User: The target is a bacterial hemerythrin-like domain-containing protein.

Target sequence: MAISKELKAAVLSMTREEKDKLLVRLINKHKDLQEQLQFQLIEGGETVQERRDAIQNTIDRLYKLEPDSSGWLMMDMRKIHSMITYHVKITKDKYGEIELVLYLLNQCFEKQLPYVQKYTSKTDGIAEYIAKRTEAVLKKIPKLHEDIQFEFMEEANALLERVHTYAPATYARQLGLPKRIEVS

Starting minibinder: GETPKEESARRRAARKANYPKLIALAKEKGLEIDPETMTLTLTKEQADLFPALFALVFGMSFDPEDFDEFYYNPETDTYTIDLDEFEPDN

The two are predicted to dock like this:
């Protein structure tokens, strides 16, 4: 939440020396802030693709492992999604967010189909999770410039076909997910 | 290093050992489990307990926004978790 106007004014009136000391103390205390400043000031924002590739490699390694149940597959996917969310927090990479989420979901169907193929009581949780995550990522695409939206259409529509075909289908219908999307 | 097959086996063994611990700890904390469905139903007041118990037992935590988004049932104002989904298939 935004700081109060009174607190903001008090902070802005601090001397440069006081601000410098407070800033270093806050950076030392907060790992997220350290990583944001490392990305912005030291890396100059140049490492976005390297960071995307590292997450994709993690997704690839995950899907080589036996998940043992649909619930644990879902938990593994939630962990990867947290990594993607953290990446966006650090780098503000909205393109990579959509790219990586679409990859996570589509590769799940390609590599882990037995755990997401049929709707059963054991796949209910992951079916709902995948449908809701699909809804969330699809809502982000129209916020992009139309040229960028175009780049996602193939992967987004492959995902939509899969969520309407496999275990998530009931939840996809409940959420009103379209069968197909186009650039808007 | 550890091969994917070896890592899978290690993960499987840990999950098998930890599933009954999660069940026992939930019962110890007085959380309601339907024994026929293995469904855990939490009130809003209880909602912090399951992520903490899960993290303690499995060493993984839920993102708070994920937990609310995917387990919260607004029709009943409860959180419903199917514990059976965490029992390994073998």
């Amino acid at each position: 939440m935004a700081i109060s106007k009174e607190l903001k004014a008090a902070v802005l009136s601090m001397t440069r020396e006081e601000k410098d000391k407070l800033l270093v103390r806050l950076i030392n205390k907060h790992k997220d802030l350290q990583e944001q400043l490392q990305f912005q000031l030291i890396e100059g924002g140049e490492t976005v693709q390297e960071r995307r590739d590292a997450i994709q490699n993690t997704i690839d390694r995950l899907y080589k492992l036996e998940p043992d149940s649909s619930g644990w597959l879902m938990m593994d996917m939630r962990k990867i999604h947290s990594m993607i969310t953290y990446h966006v927090k650090i780098t503000k990479d909205k393109y990579g967010e959509i790219e990586l989420v679409l990859y996570l979901l589509n590769q799940c169907f390609e590599k882990q189909l037995p755990y997401v193929q049929k709707y059963t009581s054991k796949t209910d949780g992951i079916a709902e999770y995948i449908a809701k995550r699909t809804e969330a990522v699809l809502k982000k695409i129209p916020k992009l410039h139309e040229d960028i939206q175009f780049e996602f259409m193939e992967e987004a529509n492959a995902l939509l076909e899969r969520v309407h075909t496999y275990a998530p289908a009931t939840y996809a219908r409940q959420l009103g997910l379209p069968k197909r999307i186009e650039v808007s | 290093g550890e091969t994917p097959k070896e890592e899978s086996a290690r993960r499987r063994a840990a999950r098998k050992a930890n599933y009954p611990k999660l069940i026992a700890l939930a019962k110890e904390k007085g959380l309601e489990i339907d024994p026929e469905t293995m469904t855990l139903t939490l009130t809003k007041e209880q909602a912090d307990l399951f992520p903490a118990l899960f993290a303690l037992v499995f060493g993984m935590s839920f993102d708070p926004e994920d937990f609310d988004e995917f387990y919260y049932n607004p029709e009943t104002d409860t959180y419903t978790i199917d514990l059976d989904e965490f029992e390994p298939d073998n």

Model: The structures and binding effects described here, however plausible, are predicted rather than measured.

User: What happens if the binder changes E to F at position 7, R to S at 11 and D to E at 89?

Model: This variant ranks worse than the start. S11 loses arginine's salt bridge to target D76 and its packing against L65, a likely cost. Binder F7 still meets target L65, and E89 keeps its backbone hydrogen bond to target D68.

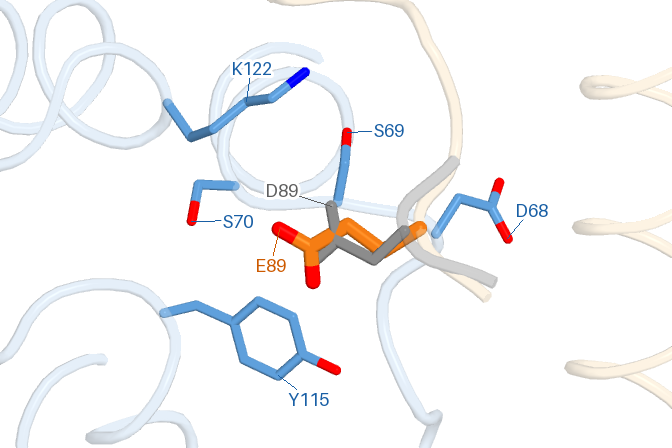
D to E at position 89, old side chain gray and new orange, with target D68, S69 and K122 in blue. Dashes in these pictures mark polar contacts in a single prediction; the discussion ignores those that don't recur across predictions.

User: What about R to H at position 11, F to I at 70 and D to R at 89?

Model: Predicted binding is far worse. H11 cannot replace the bridge to target D76. Binder F70 lies against target R78, Y129, K132 and R133, whereas the smaller isoleucine reaches only R78.

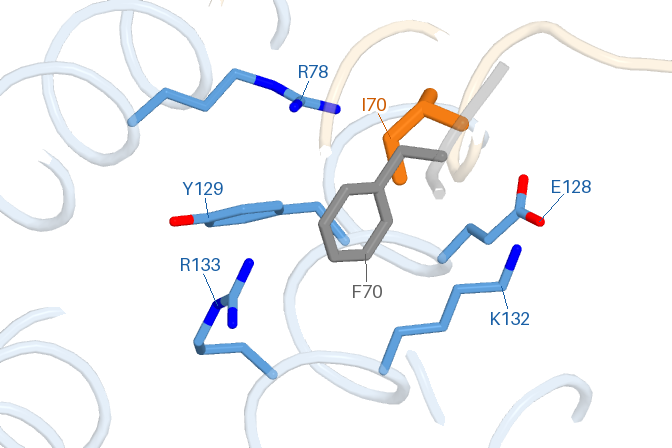
F to I at position 70, with target R78, Y129, K132 and R133.

User: And R to L at position 15, Y to L at 71 and D to Y at 84?

Model: It ranks worse. L15 still touches target W72 but, being uncharged, gives up the salt bridges to target D68 and D76. Binder positions 71 and 84 hardly engage the target, so R15 is the likeliest loss.

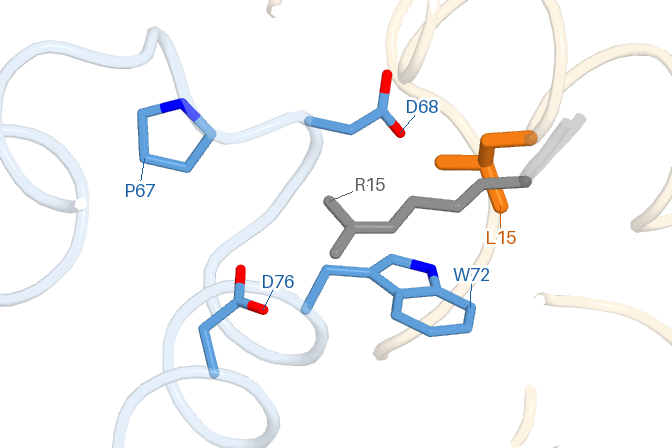
R to L at position 15, with target P67, D68, W72 and D76.

User: How do F to W at position 54, M to I at 60 and F to M at 86 fare?

Model: They rank far worse, and no reliable complex emerges. The original side chains all cover target W72 and M75, so reshaping them together may spoil a close hydrophobic fit.

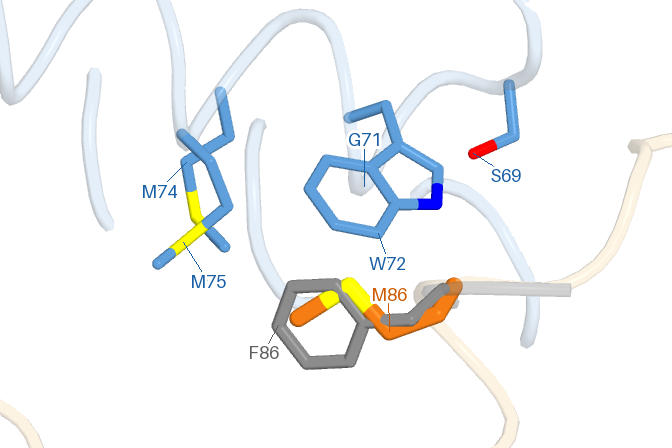
F to M at position 86, with target G71, W72 and M75.

User: What about F to H at position 58 and D to E at 89?

Model: This variant is predicted to bind better and becomes the parent sequence. H58 keeps a ring against target W72, now a more polar one, and E89 retains the backbone bond to target D68. Binder R11 gains a hydrogen bond to the backbone of target E66, and R15 adds packing against target D68. Neither mutation can be credited alone.

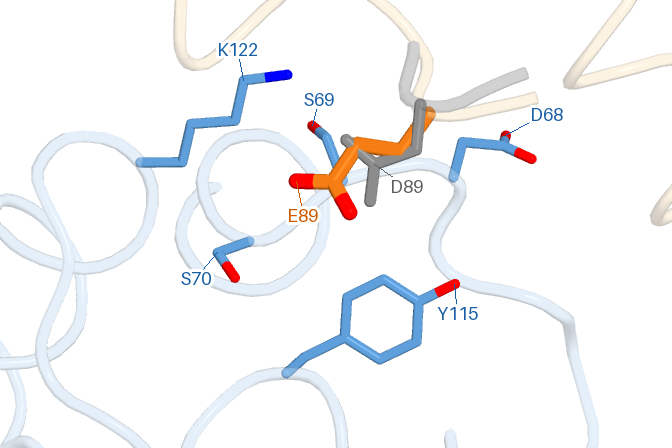
D to E at position 89, with target D68 and S69.

User: And A to E at position 24 with D to E at 66?

Model: It ranks about the same, so the parent sequence stays. Binder E66 preserves the salt bridges to target R78 and R133 and adds a hydrogen bond to H81, without evident benefit. Position 24 has no stable contact.

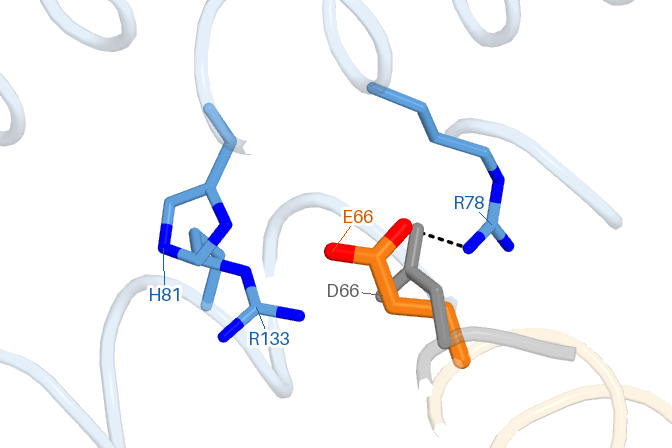
D to E at position 66, with target R78, H81 and R133.

User: What follows from R to I at position 15, Y to F at 71 and E to L at 89?

Model: The variant is predicted to bind far worse. I15 loses the bridges to target D68 and D76, and L89 loses the backbone bond to D68. New packing between binder F71 and target M75 apparently cannot compensate.

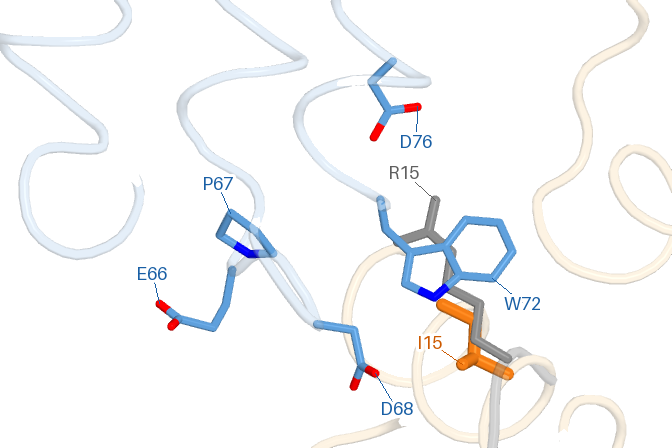
R to I at position 15, with target D68, W72 and D76.

User: How about M to W at position 60 and D to N at 63?

Model: That ranks far worse. W60 contacts target M75 and K79 instead of W72 and M75, suggesting that the bulky ring fits poorly where flexible methionine sits. Binder N63 only grazes target S82.

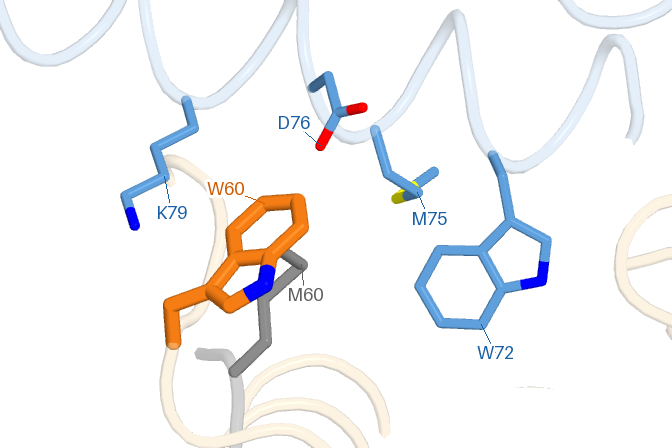
M to W at position 60, with target W72, M75 and K79.

User: And F to H at position 54, F to Y at 70 and Y to F at 71?

Model: Predicted binding is far worse. The more polar H54 keeps target W72 but loses M75. Binder Y70 stays on target R78 while trading Y129 and K132 for M74 and G125. Either change could be responsible.

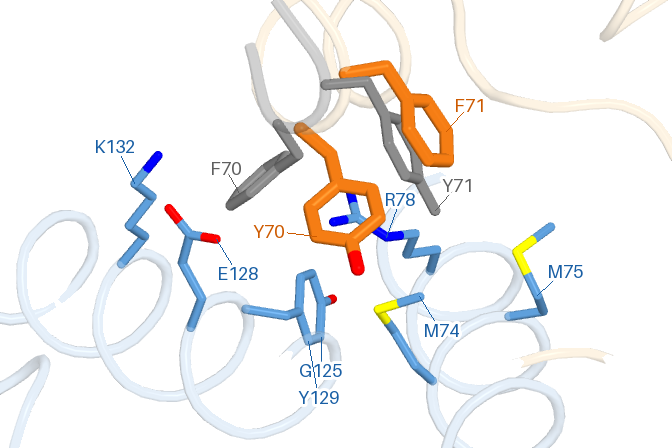
F to Y at position 70 and Y to F at 71, with target M74, R78, Y129 and K132.

User: What about F to Y at position 54 and F to E at 70?

Model: This variant ranks far worse, with no dependable placement of the binder. Plausibly, the added hydroxyl suits target W72 and M75 poorly, or glutamate cannot supply the broad packing face of binder F70.

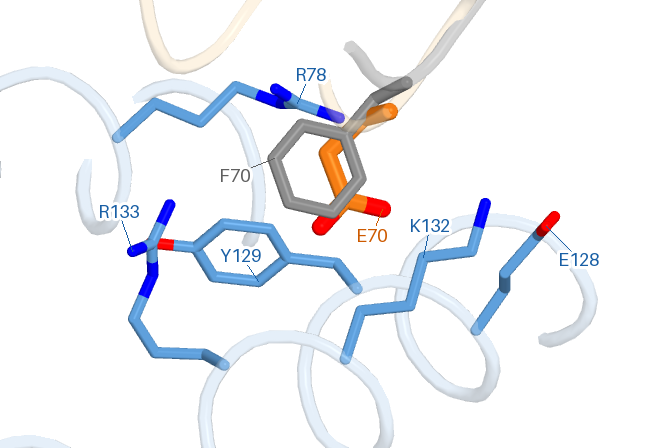
F to E at position 70, with target R78, Y129 and K132.

User: And R to K at position 11 with Y to F at 71?

Model: It is predicted to bind far worse, and its contacts are uncertain. Lysine keeps the charge but may not link target D76 and the E66 backbone as arginine's branched tip does. The mutation at 71 may also contribute.

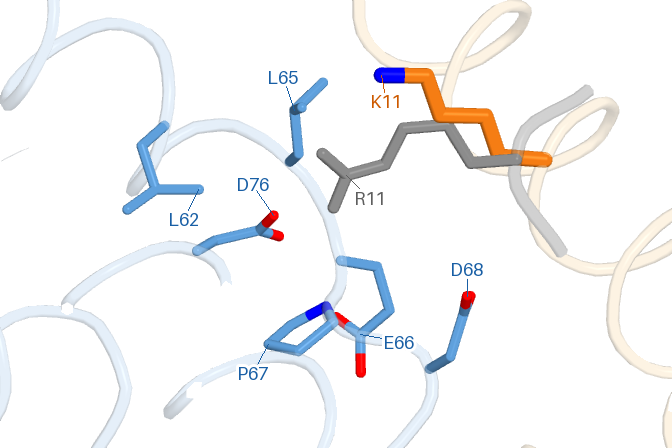
R to K at position 11, with target L65, E66 and D76.

User: How do R to K at position 12, A to K at 55 and E to K at 87 fare?

Model: They rank better, and all enter the parent sequence. K12 still rests against target D68 but loses its salt bridge, K55 has no lasting contact, and K87 only brushes target D68 and S69. These contacts do not explain the gain, though extra positive charge near acidic D68 might help.

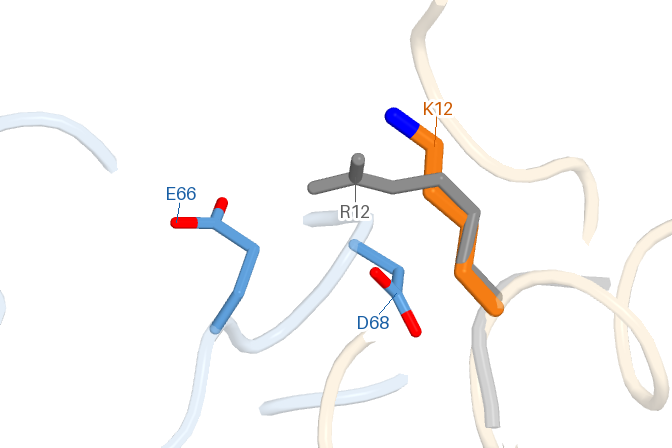
R to K at position 12, with target E66 and D68.

User: What about Y to F at position 71 and D to L at 82?

Model: This ranks worse. Neither position has much target contact before or after, so the effect may be indirect: binder R15 loses its hydrogen bond to the target P67 backbone and its packing against D68.

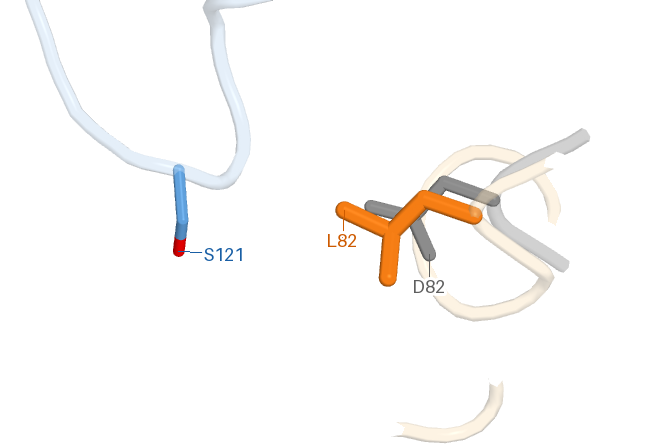
D to L at position 82, with target S121.

User: And D to E at position 66 with E to D at 89?

Model: Predicted binding is better, making this the parent sequence. Binder E66 keeps the bridges to target R78 and R133, and binder E69 gains one to R133. The restored D89 again packs against target D68. The earlier gain thus seems more likely due to H58 than E89, though no variant isolates it.

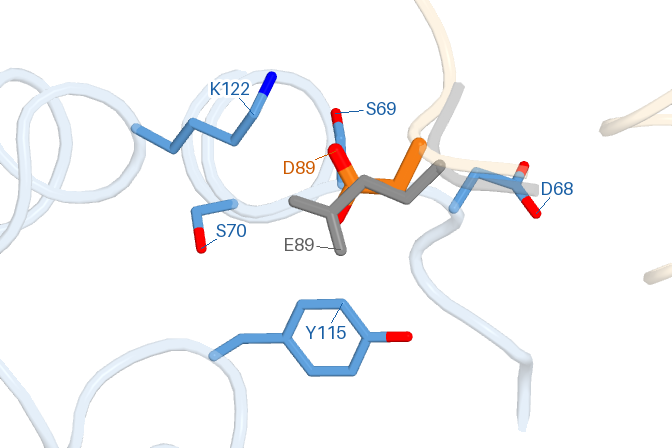
E to D at position 89, with target D68 and S69.

User: What follows from R to Y at position 11, F to E at 54 and D to L at 89?

Model: The variant ranks far worse and yields no trustworthy bound structure. It removes the charge that pairs with target D76 and puts an acid where the binder covers target W72 and M75, both probably costly.

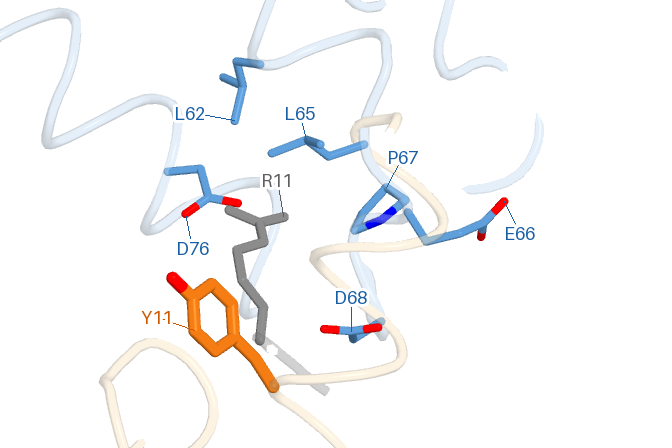
R to Y at position 11, overlaid on the earlier design's pose, with target L65, E66 and D76.

User: How about R to M at position 15 and E to S at 85?

Model: It is predicted to bind far worse. Like leucine and isoleucine, M15 retains packing against target D68 and W72 without the salt bridges, suggesting that packing alone is insufficient here. Binder position 85 makes only glancing contact either way.

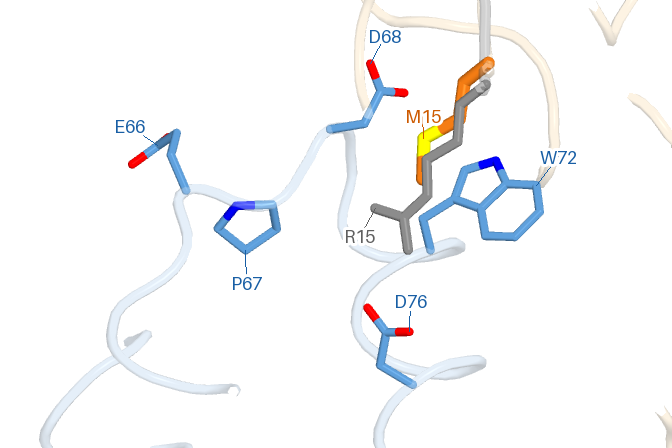
R to M at position 15, with target D68, W72 and D76.

User: And E to L at position 7 with E to D at 66?

Model: That ranks worse. L7 still meets target L65, and binder D66 still bridges target R78 and R133, so the contacts leave the drop unexplained.

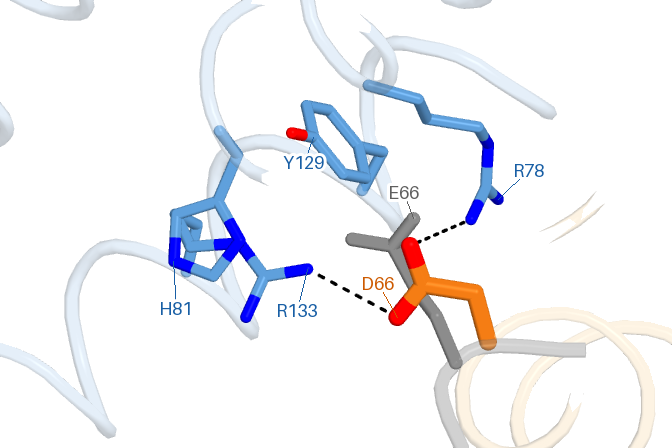
E to D at position 66, with target R78, H81 and R133.

User: Which design ranks best overall, and what does this target want?

Model: The best design is: GETPKEESARRKAARKANYPKLIALAKEKGLEIDPETMTLTLTKEQADLFPALFKLVHGMSFDPEEFDEFYYNPETDTYTIDLDEFKPDN

It is predicted to bind far better than the start, with a confidently modelled interface. It carries R to K at position 12, A to K at 55, F to H at 58, D to E at 66 and E to K at 87.

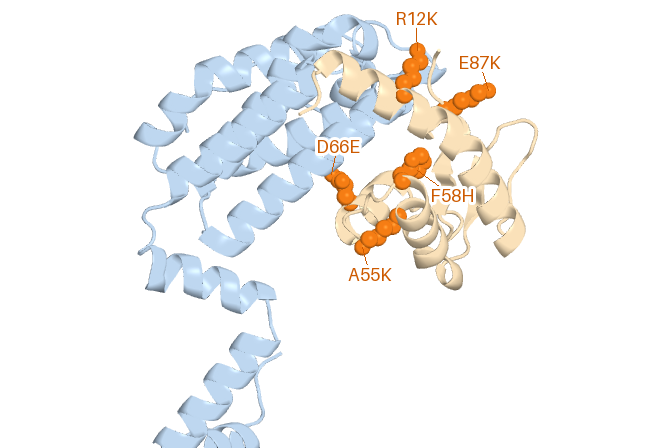
The final complex, target pale blue and binder pale orange, with side chains that differ from the start as orange spheres.

Because the mutations come in groups, individual preferences are inferences. The predictions favor arginines at binder positions 11 and 15 in the first helix, pairing with the target's acidic D68 and D76 patch and bonding to the nearby loop backbone. They favor hydrophobic F54, M60 and F86 over target W72 and M75, with binder H58 beside W72.

In the binder's third helix, they favor glutamates at 66 and 69 facing the target's basic R78 and R133 patch, and F70 against target R78, Y129 and K132. At binder position 89, aspartate is favored, lying against target D68 and S69.

They disfavor replacing either arginine, adding polarity at binder positions 54 or 70, shrinking 70 and enlarging 60. Every variant replacing binder Y71 also ranks lower, so it is best kept despite its scant contact.